Designing an antibody Fv against a RelE/ParE family toxin

The target was a type II toxin-antitoxin system RelE/ParE family toxin from Geminocystis.

Target sequence (residues named without a chain label): MSLLIRVSTKASQDLEDLFNYLARENESIAFKFFDSSRETIALLAKMPNLGKSCQIANPKLKGLRQYRFKGFNKFLVFYFVSDNLLIIVRVLQGNRDIETILNKE

Starting Fv (residues labelled VH or VL, numbered sequentially along each chain): VH: EVQLVESGGGLVQPGGSLRLSCAASGYSFYFADLNWVRQAPGKGLEWVGDINMLFGIENYNQNFKDRFTISRDKSKNTAYLQMNSLRAEDTAVYYCARLPVYYSGKPGSSYWGQGTLVTVSS VL: DIQMTQSPSSLSASVGDRVTITCRASESIFDFDDSDFNWFQQKPGKAPKLLIYSASSLASGVPSRFSGSGSGTDFTLTISSLQPEDFATYYCHQKDILGSAFGQGTKVEIK

Backbone model:
């Protein structure tokens, strides 16, 4: 059974920012990221335990997992499951200060 | 240069159906939630529902869930509002909108179409 | 569904007055905070315009006499010195992961 996908405002904005960043360099690569975004998140809706558990101090993010985008190993999707929902919380580059960024939530 | 254009409004009889379109310019809306918001004459804003353009995920104001359906055609960067079993109280200007949009390092913005009038009258 | 209660429904004021509008919003039903609270201005015959996003941040091109405050369920829009162009209807707005809602509006009229 596949979870229903919900994308937070911040995650939607993260995806758009990363797409636009990639498009400045190479539009073909940006559209591959667009496709990877749909495929990766659809996979997680079917298999939500594929992602690695996150150790984050923010109690609002208990159960948070991370997963690398297919074909874009530098980019991580952060998500958790609530009821029958797969909730996409953020999309971040893996060399960022992930703990600091997520604890501002 | 960012534009949202509604179309498809008009006069329809009670019990009838009407399909509204919202055409968005530019690929910056590929990841957007596109919203339908209506305003009856002399009344306030009422959120109808939204759709995520990337995944086609729909959310509805529960008052409309039985009669209204939101969809999109990602190849045309267009969202639709299918309205069925229309009533006189559905007479309103219908807007499509991208509500607050945050870009990294820039102030938030919103984008609204000009609106399209739907009149439900015998 | 998100529930919004905006107060007052209308007010009369003079140029130069300080105006305060309040809004009570429902709490999000999810554990993470994806609630986003905003204020919009609408003039007759025009589409709404964003004033405040994220409760207190000024939107692009909005004069500094507008300010927003509040958190949780109680939010306030303040116009520190009302100008002729500020006579309009103001709406609070909240979005979460499942949808959004507007307040019923506050009409600010010239006294």
């Amino acid at each position: 059974m596949s979870l229903l996908i919900r994308v937070s405002t911040k995650a939607s904005q993260d995806l758009e920012d990363l797409f636009n960043y990639l498009a400045r360099e190479n539009e073909s690569i940006a559209f591959k990221f667009f496709d990877s975004s749909r495929e990766t998140i659809a996979l997680l809706a079917k298999m939500p335990n594929l992602g690695k558990s996150c150790q984050i101090a923010n109690p609002k993010l208990k159960g948070l997992r991370q997963y690398r985008f297919k074909g874009f190993n530098k980019f991580l999707v952060f998500y958790f499951v609530s009821d029958n929902l797969l909730i996409i919380v953020r999309v971040l580059q893996g060399n960022r200060d992930i703990e600091t960024i997520l604890n501002k939530e | 240069e960012v534009q949202l254009v509604e179309s498809g409004g008009g006069l329809v009889q009670p019990g009838g159906s009407l399909r509204l379109s919202c055409a968005a310019s530019g690929y910056s809306f590929y990841f957007a939630d596109l919203n339908w918001v209506r305003q009856a004459p002399g009344k306030g804003l009422e959120w109808v529902g939204d759709i995520n353009m990337l995944f086609g995920i729909e959310n509805y104001n529960q008052n409309f869930k039985d009669r209204f359906t939101i969809s999109r055609d990602k190849s045309k960067n267009t969202a639709y509002l299918q309205m069925n079993s229309l009533r006189a109280e559905d007479t309103a200007v219908y807007y499509c909108a991208r509500l607050p949009v945050y870009y990294s390092g820039k102030p938030g913005s919103s984008y609204w179409g000009q609106g399209t009038l739907v009149t439900v009258s015998s | 569904d998100i529930q919004m209660t905006q107060s007052p429904s209308s007010l009369s004021a003079s140029v130069g007055d300080r105006v305060t509008i309040t809004c009570r919003a429902s709490e999000s039903i999810f554990d993470f905070d994806d609630s986003d609270f905003n204020w919009f201005q609408q003039k007759p015959g025009k589409a709404p315009k964003l004033l405040i996003y994220s409760a207190s941040s000024l939107a692009s091109g909005v004069p500094s006499r507008f300010s927003g405050s509040g958190s949780g369920t109680d939010f306030t829009l303040t116009i520190s010195s009302l100008q002729p162009e500020d006579f309009a209807t103001y709406y609070c707005h909240q979005k979460d992961i499942l949808g959004s809602a507007f307040g019923q509006g506050t009409k600010v009229e010239i006294k």

All structures and binding outcomes here were computed, not measured.

1. The swaps VH Phe55Glu, VH Tyr102Thr and VL Asp33Ser were likely a large setback. In CDR-H2, VH Phe55 had packed against the target's Val7, Arg38 and Ile41, which glutamate only grazed, plausibly because a charge suited this largely nonpolar patch poorly. VH Thr102 lost the tyrosine's contacts with Thr9 and Gln13, and VL Ser33 lost the salt bridge to Lys60.

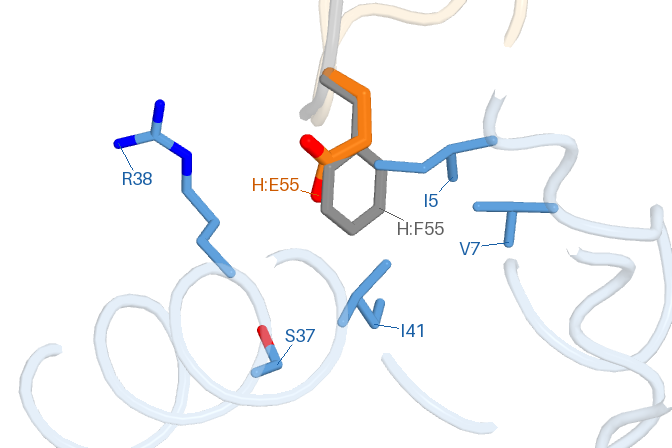
VH Phe55Glu near Val7, Arg38 and Ile41, with the old side chain gray, the new one orange and target residues blue. Dashes in these pictures mark polar contacts in a single prediction; the text goes by what most predictions agree on, which may be fewer bonds.

2. For the VH Leu54Phe, VH Glu58Lys and VH Tyr102Glu variant, we'd expect weaker binding than for the best design so far, still the starting Fv. VH Phe54 met Phe34 and Arg38 as leucine had, and VH position 58 stayed peripheral. VH Glu102 gave up packing on Thr9 and Gln13 and a backbone hydrogen bond without finding a charged partner, which may have been the cost.

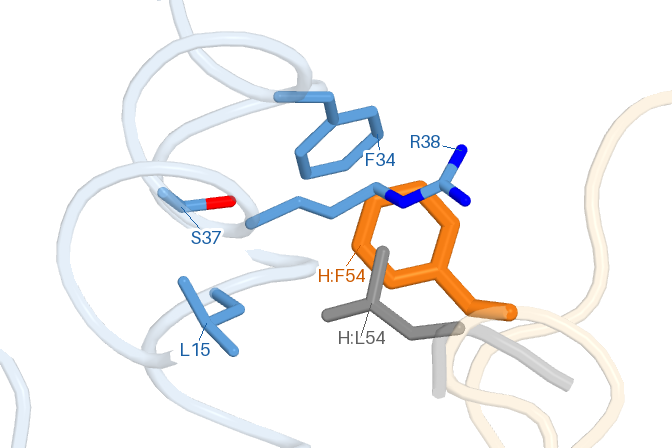
VH Leu54Phe near Phe34 and Arg38.

3. The variant with VH Asn52Asp, VH Arg98Lys and VL Asp34Ile was predicted to bind about as well as the best design so far, and was not kept. VH position 52 remained marginal. VH Lys98 lost arginine's salt bridge to Glu16, and VL Ile34 lost contact with Ser8 and Thr9. New contacts elsewhere, including a hydrogen bond from VH Tyr103 to Asp14, may have compensated.

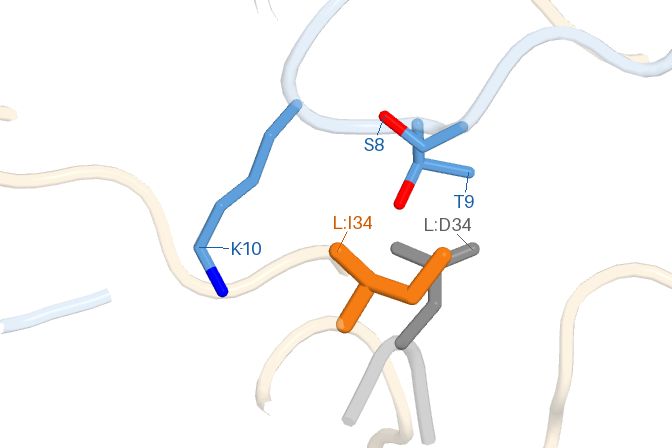
VL Asp34Ile near Ser8 and Thr9.

4. Together, VH Ser104Gly, VL Phe32Ile and VL Asp34Gly were likely a wash, and were left behind. The glycines gave up hydrogen bonds to Asp17 and Thr9, respectively. In CDR-L1, VL Ile32 lost a backbone hydrogen bond to Lys60 but still packed on Phe80, with Val89 replacing Ser8 and Ile87. A smaller hydrophobic side chain apparently served here.

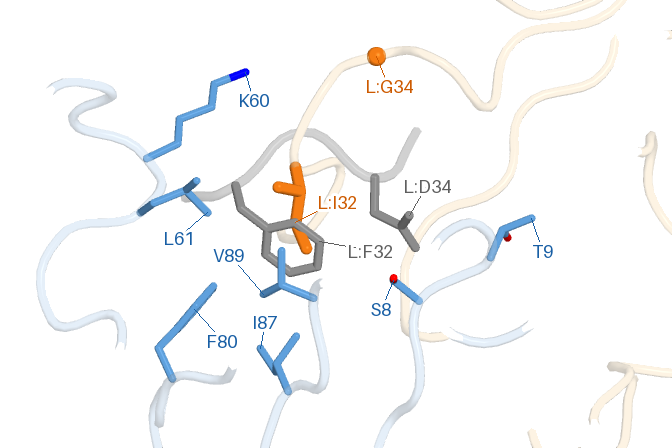
VL Phe32Ile and VL Asp34Gly near Thr9, Phe80, Ile87 and Val89.

5. With VH Phe31Asn, VH Leu54Glu and VL Ile97Tyr, we'd expect far weaker binding than for the best design so far. The complex could not be modelled reliably, so the new contacts were unknown. VH Phe31 had lain against Leu15, Glu16, Phe19 and Phe34, and VH Leu54 against Phe34 and Arg38, so polar replacements plausibly undermined a hydrophobic core. Tyrosine may also have crowded the place of VL Ile97 beside Arg6 and Ser8.

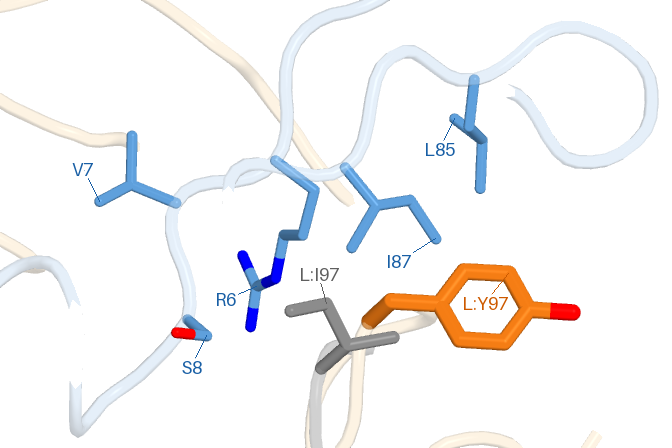
VL Ile97Tyr near Arg6 and Ser8.

6. The VH Phe55Asn, VH Tyr103Leu and VL Phe32Gln variant was a weaker predicted binder than the best design so far. Both amides merely brushed surfaces on which the phenylalanines had packed, around Val7 and Phe80 respectively. VH Leu103 still packed on Glu16 but could not hydrogen-bond to it. Lost nonpolar packing was a plausible cause.

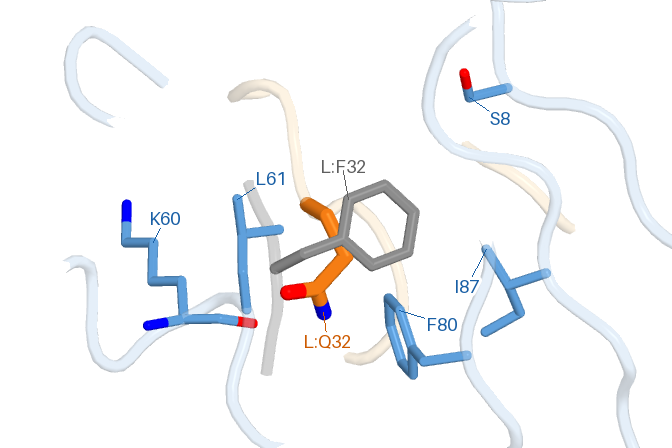
VL Phe32Gln near Lys60, Phe80 and Ile87.

7. Combining VH Tyr27Ser, VH Leu54Phe and VL Phe30Tyr was likely an improvement, and all three swaps were carried forward. VL Tyr30 kept the ring's packing on Leu85 and Ile87 and added a hydrogen bond to Asp83. VH Phe54 stayed on Phe34 and Arg38, while VH Ser27 let go of Phe19. Elsewhere, VH Phe55 reached Leu15 and CDR-H3 rearranged its contacts. No swap could take sole credit, and VH Leu54Phe had also been part of the setback in step 2.

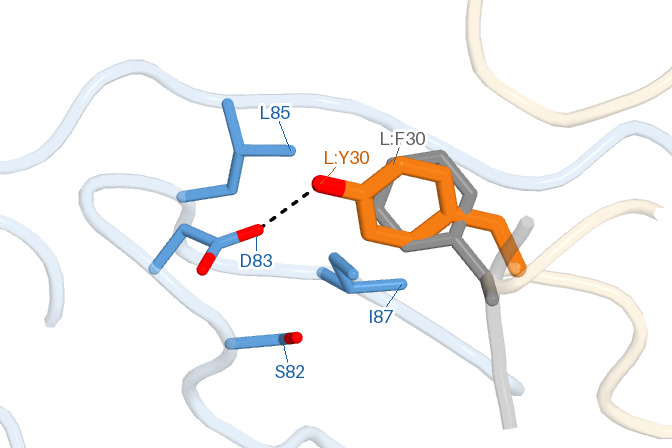
VL Phe30Tyr near Asp83, Leu85 and Ile87.

8. For VH Phe54Leu, VH Arg98Asn and VH Val101Gln, we'd expect much weaker binding than for the new best design so far. VH Leu54 held Arg38 but lost Phe34, VH Gln101 lost valine's packing on Thr9, and VH Asn98 made no steady contact where arginine had made little. VH Tyr103 also lost hydrogen bonds to Asp14 and Asp17, and VH Lys106 its salt bridge to Asp17, suggesting that CDR-H3 had been unsettled.

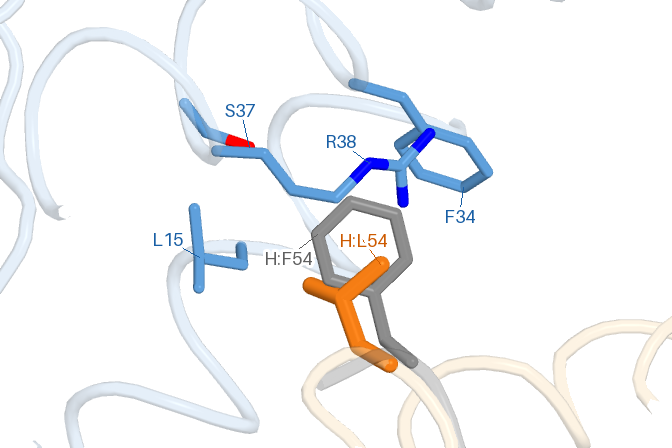
VH Phe54Leu near Phe34 and Arg38.

9. The variant carrying VH Ser28Tyr, VH Lys106Thr and VL Phe32Asn was modelled as a weaker binder than the best design so far. VH Tyr28 lost serine's hydrogen bond to Glu16, and VH Thr106 lost lysine's contacts with Gln13 and Asp17. VL Asn32 no longer packed on Phe80 and Ile87. Taken with steps 4 and 6, this suggested that the patch preferred hydrophobic side chains to amides.

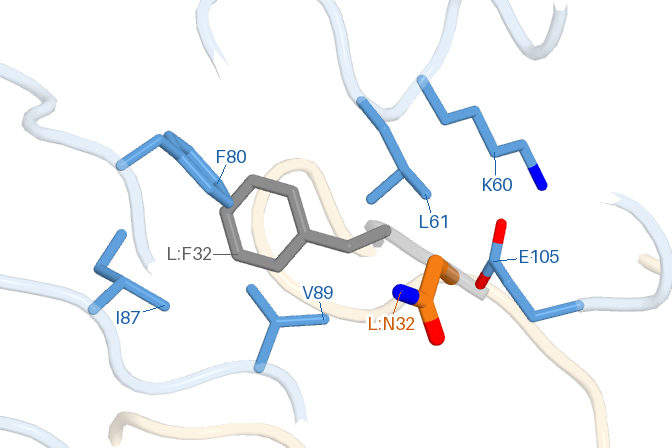
VL Phe32Asn near Phe80 and Ile87.

10. The set VH Phe54Tyr, VH Asn59Tyr and VH Lys106Asn was likely a major setback. VH Tyr54 gained a hydrogen bond to Asp35 but stopped packing on Arg38. VH Tyr59 packed on Arg6 instead of hydrogen-bonding to it, and VH Asn106 lost Gln13 and the Asp17 salt bridge. The new hydrogen bond apparently could not repay these losses.

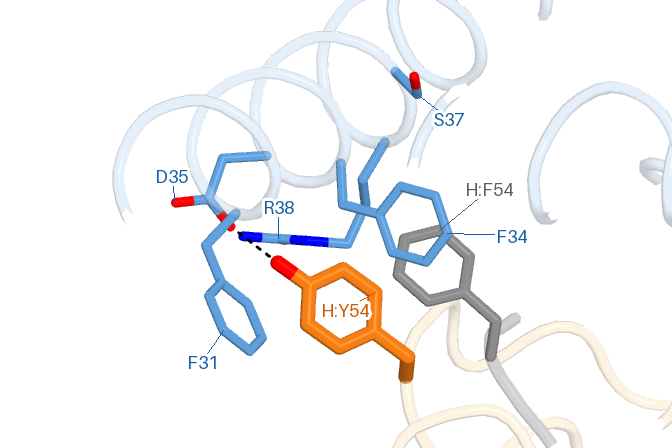
VH Phe54Tyr near Phe34, Asp35 and Arg38.

11. With VH Tyr102Glu, VL Asp33Leu and VL Ile97Leu, we'd expect stronger binding than for the best design so far, and all three were kept. VL Asp33, by now paired with Lys10, gave way to a leucine that packed on Phe80 and Val89, while VL Phe32 left Phe80. VH Glu102 formed a salt bridge to Lys10, on which tyrosine had only packed. VL Leu97 retained Arg6 and Ile87 but lost Ser8. The swaps may have cooperated, with leucine freeing Lys10 for a glutamate that had found no partner in step 2.

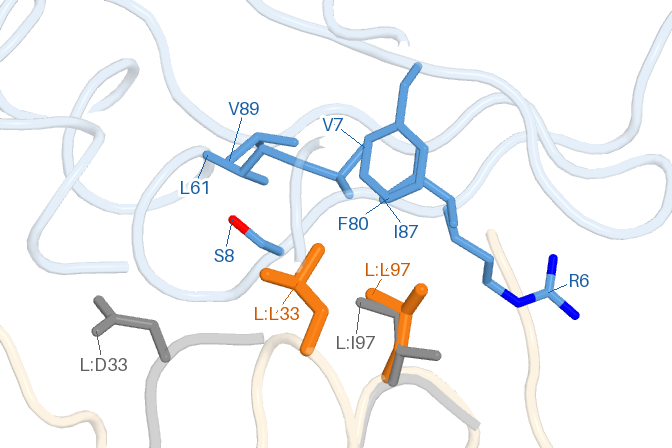
VL Asp33Leu and VL Ile97Leu near Arg6, Phe80, Ile87 and Val89, with the old binder laid onto the new pose.

12. The VH Phe55Met, VH Arg98Gly and VL Lys95Asn variant was predicted to bind far more weakly than the updated best design so far. VH Met55 kept Ile41 and reached Arg38 but lost Val7 and Leu15, so hydrophobicity alone may not have replaced the ring. The other two positions had hardly touched the target, yet the salt bridges to Lys10 and Asp17 disappeared, perhaps through a change in loop shape.

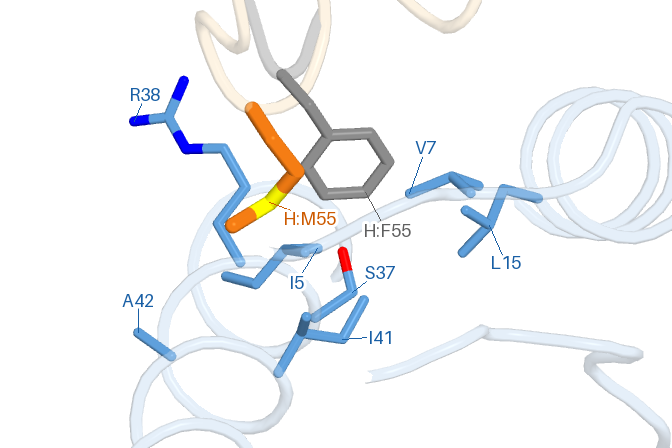
VH Phe55Met near Val7, Leu15, Arg38 and Ile41.

13. Introducing VH Ser27Val, VH Ser28Asp and VH Ile57Leu was likely a severe setback. VH position 27 made no steady contact either way. VH Asp28 lost the hydrogen bond to Glu16, whose like charge may have repelled it. VH Leu57 kept Ile5 but lost Arg6, and CDR-H3 again lost bonds to Lys10, Asp14 and Asp17.

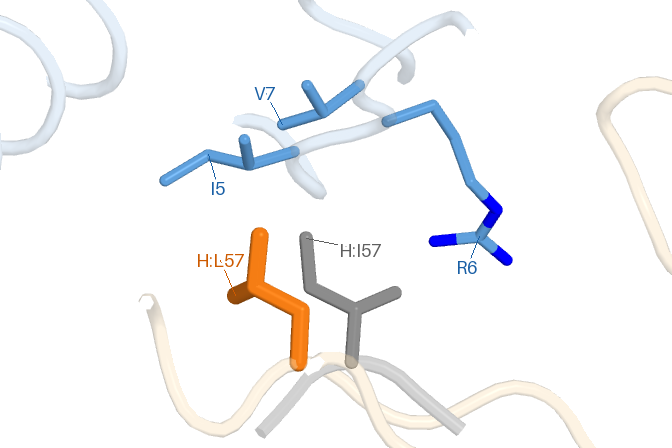
VH Ile57Leu near Ile5 and Arg6.

14. For VH Tyr30His, VL Asp34Glu and VL Lys95Thr, we'd expect binding well below that of the best design so far. The smaller, more polar VH His30 kept Phe34 but lost Phe19. VL Glu34 preserved the hydrogen bonds to Thr9 but not the packing on Ser8, and VL Thr95 lost a faint contact with Thr9. The Lys10 salt bridge also broke, although the responsible swap was unclear.

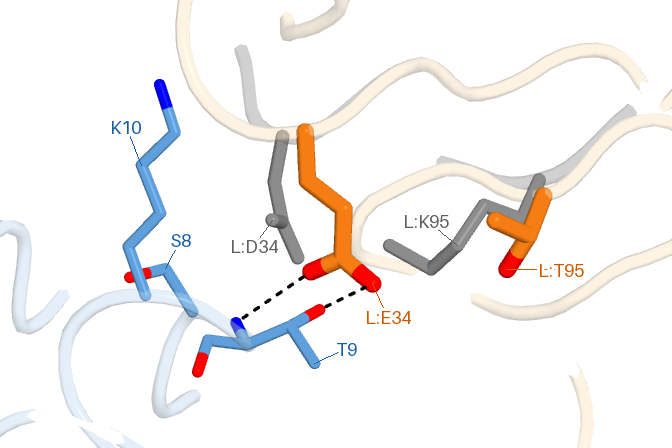
VL Asp34Glu and VL Lys95Thr near Ser8, Thr9 and Lys10.

15. The variant with VH Tyr30Phe, VH Ile57Leu and VH Arg98Phe was a far weaker predicted binder than the best design so far. VH Phe30 preserved packing on Phe19 and Phe34, whereas VH Leu57 again lost Arg6. VH Phe98 made no steady contact, and CDR-H3 lost bonds to Lys10 and Asp14. Since only lysine had been tolerated at VH position 98, a long basic side chain there may have supported the loop.

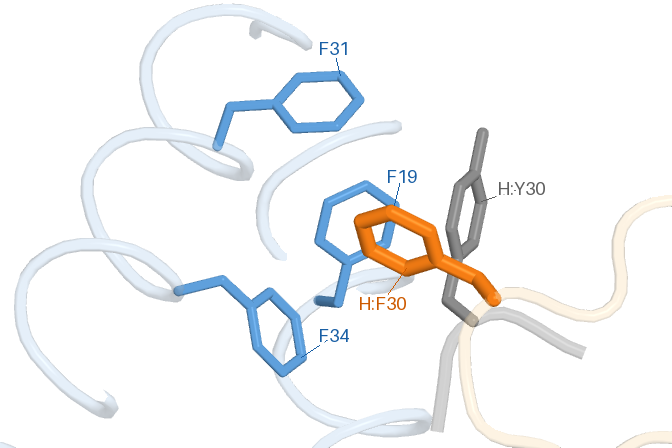
VH Tyr30Phe near Phe19, Phe31 and Phe34.

16. The swaps VH Ile57Phe, VH Asn59Gly and VH Glu102Asp were likely a large setback. VH Phe57 kept Ile5 and traded Arg6 for Val7 and Ile41. VH Gly59 lost its hydrogen bond to Arg6, although VH Asp50 gained a salt bridge there. VH Asp102 lost Lys10, perhaps being too short to reach it, and VH Tyr103 lost its hydrogen bonds to Asp14 and Asp17.

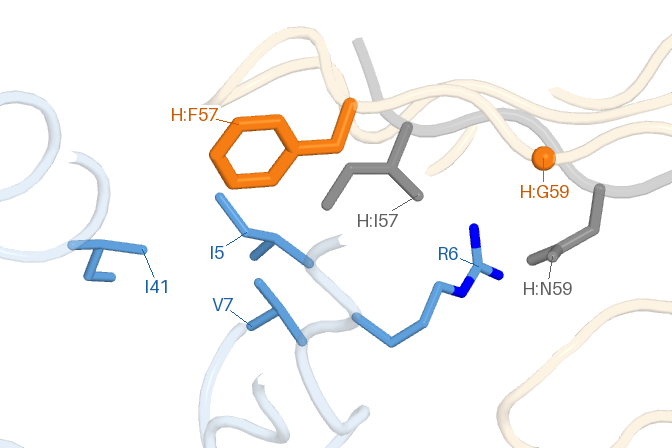
VH Ile57Phe and VH Asn59Gly near Ile5, Arg6, Val7 and Ile41.

17. With VH Tyr30Phe, VH Phe54Gln and VH Asn59Asp, we'd expect binding on par with the best design so far, which stayed in place. VH Phe30 added the target's Phe31 to Phe19 and Phe34. VH Gln54 still packed on Phe34 and Arg38 and hydrogen-bonded to Ser37, so a ring seemed optional there. VH Asp59 turned the hydrogen bond to Arg6 into a salt bridge. This result also suggested that VH Tyr30Phe had not driven the setback in step 15.

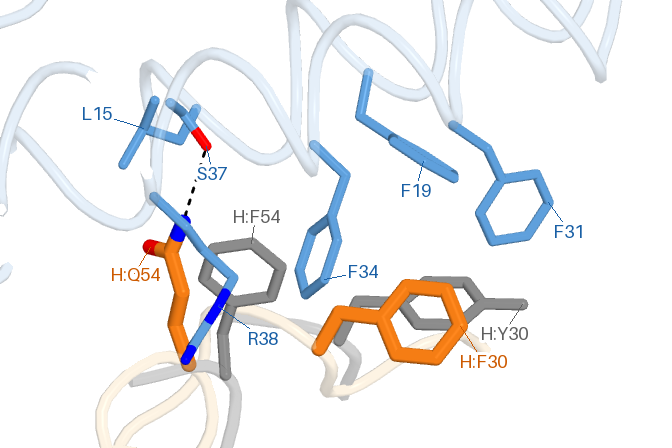
VH Phe54Gln and VH Tyr30Phe near Phe19, Phe31, Phe34, Ser37 and Arg38.

The best design overall came from step 11 and was predicted to bind more strongly than the start, with a confidently modelled interface. It carried VH Tyr27Ser, VH Leu54Phe, VH Tyr102Glu, VL Phe30Tyr, VL Asp33Leu and VL Ile97Leu.

Final sequence: VH: EVQLVESGGGLVQPGGSLRLSCAASGSSFYFADLNWVRQAPGKGLEWVGDINMFFGIENYNQNFKDRFTISRDKSKNTAYLQMNSLRAEDTAVYYCARLPVEYSGKPGSSYWGQGTLVTVSS VL: DIQMTQSPSSLSASVGDRVTITCRASESIYDFLDSDFNWFQQKPGKAPKLLIYSASSLASGVPSRFSGSGSGTDFTLTISSLQPEDFATYYCHQKDLLGSAFGQGTKVEIK

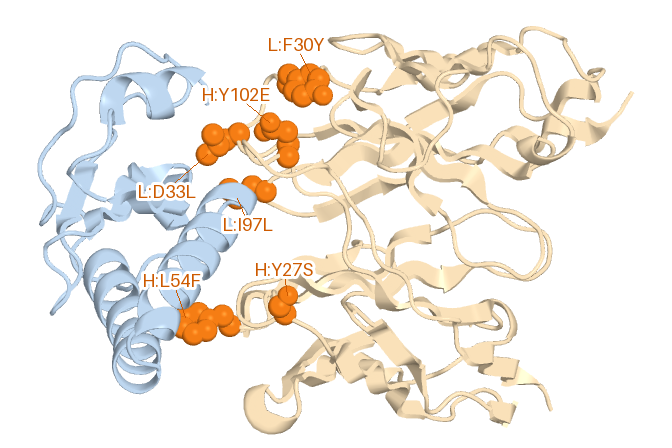
The whole final complex, with the target pale blue, the binder pale orange and side chains that differ from the start as orange spheres.

Because swaps always came in groups, preferences at single positions remained inferences. The predictions favored aromatic rings at VH positions 30, 31 and 55, covering the target's Val7, Leu15, Phe19, Phe34 and Ile41. VH position 54 accepted phenylalanine or glutamine against Phe34 and Arg38. Along the target's strands, they favored VH Ile57 on Ile5 and Arg6, asparagine or aspartate at VH position 59 for Arg6, and hydrophobic side chains such as VL Leu33 and VL Leu97 on Phe80, Ile87 and Val89.

The charged helix face called for complementary partners: VH Glu102 for Lys10, VH Tyr103 for Asp14 and Asp17, VH Lys106 for Asp17, and VH Ser28 for Glu16. The predictions argued against polar replacements at VH positions 31 and 55 or VL position 32, an acid at VH position 28, and loss of the basic side chain at VH position 98. Even conservative swaps, such as VH Ile57Leu and VH Glu102Asp, appeared only in variants with much weaker predicted binding.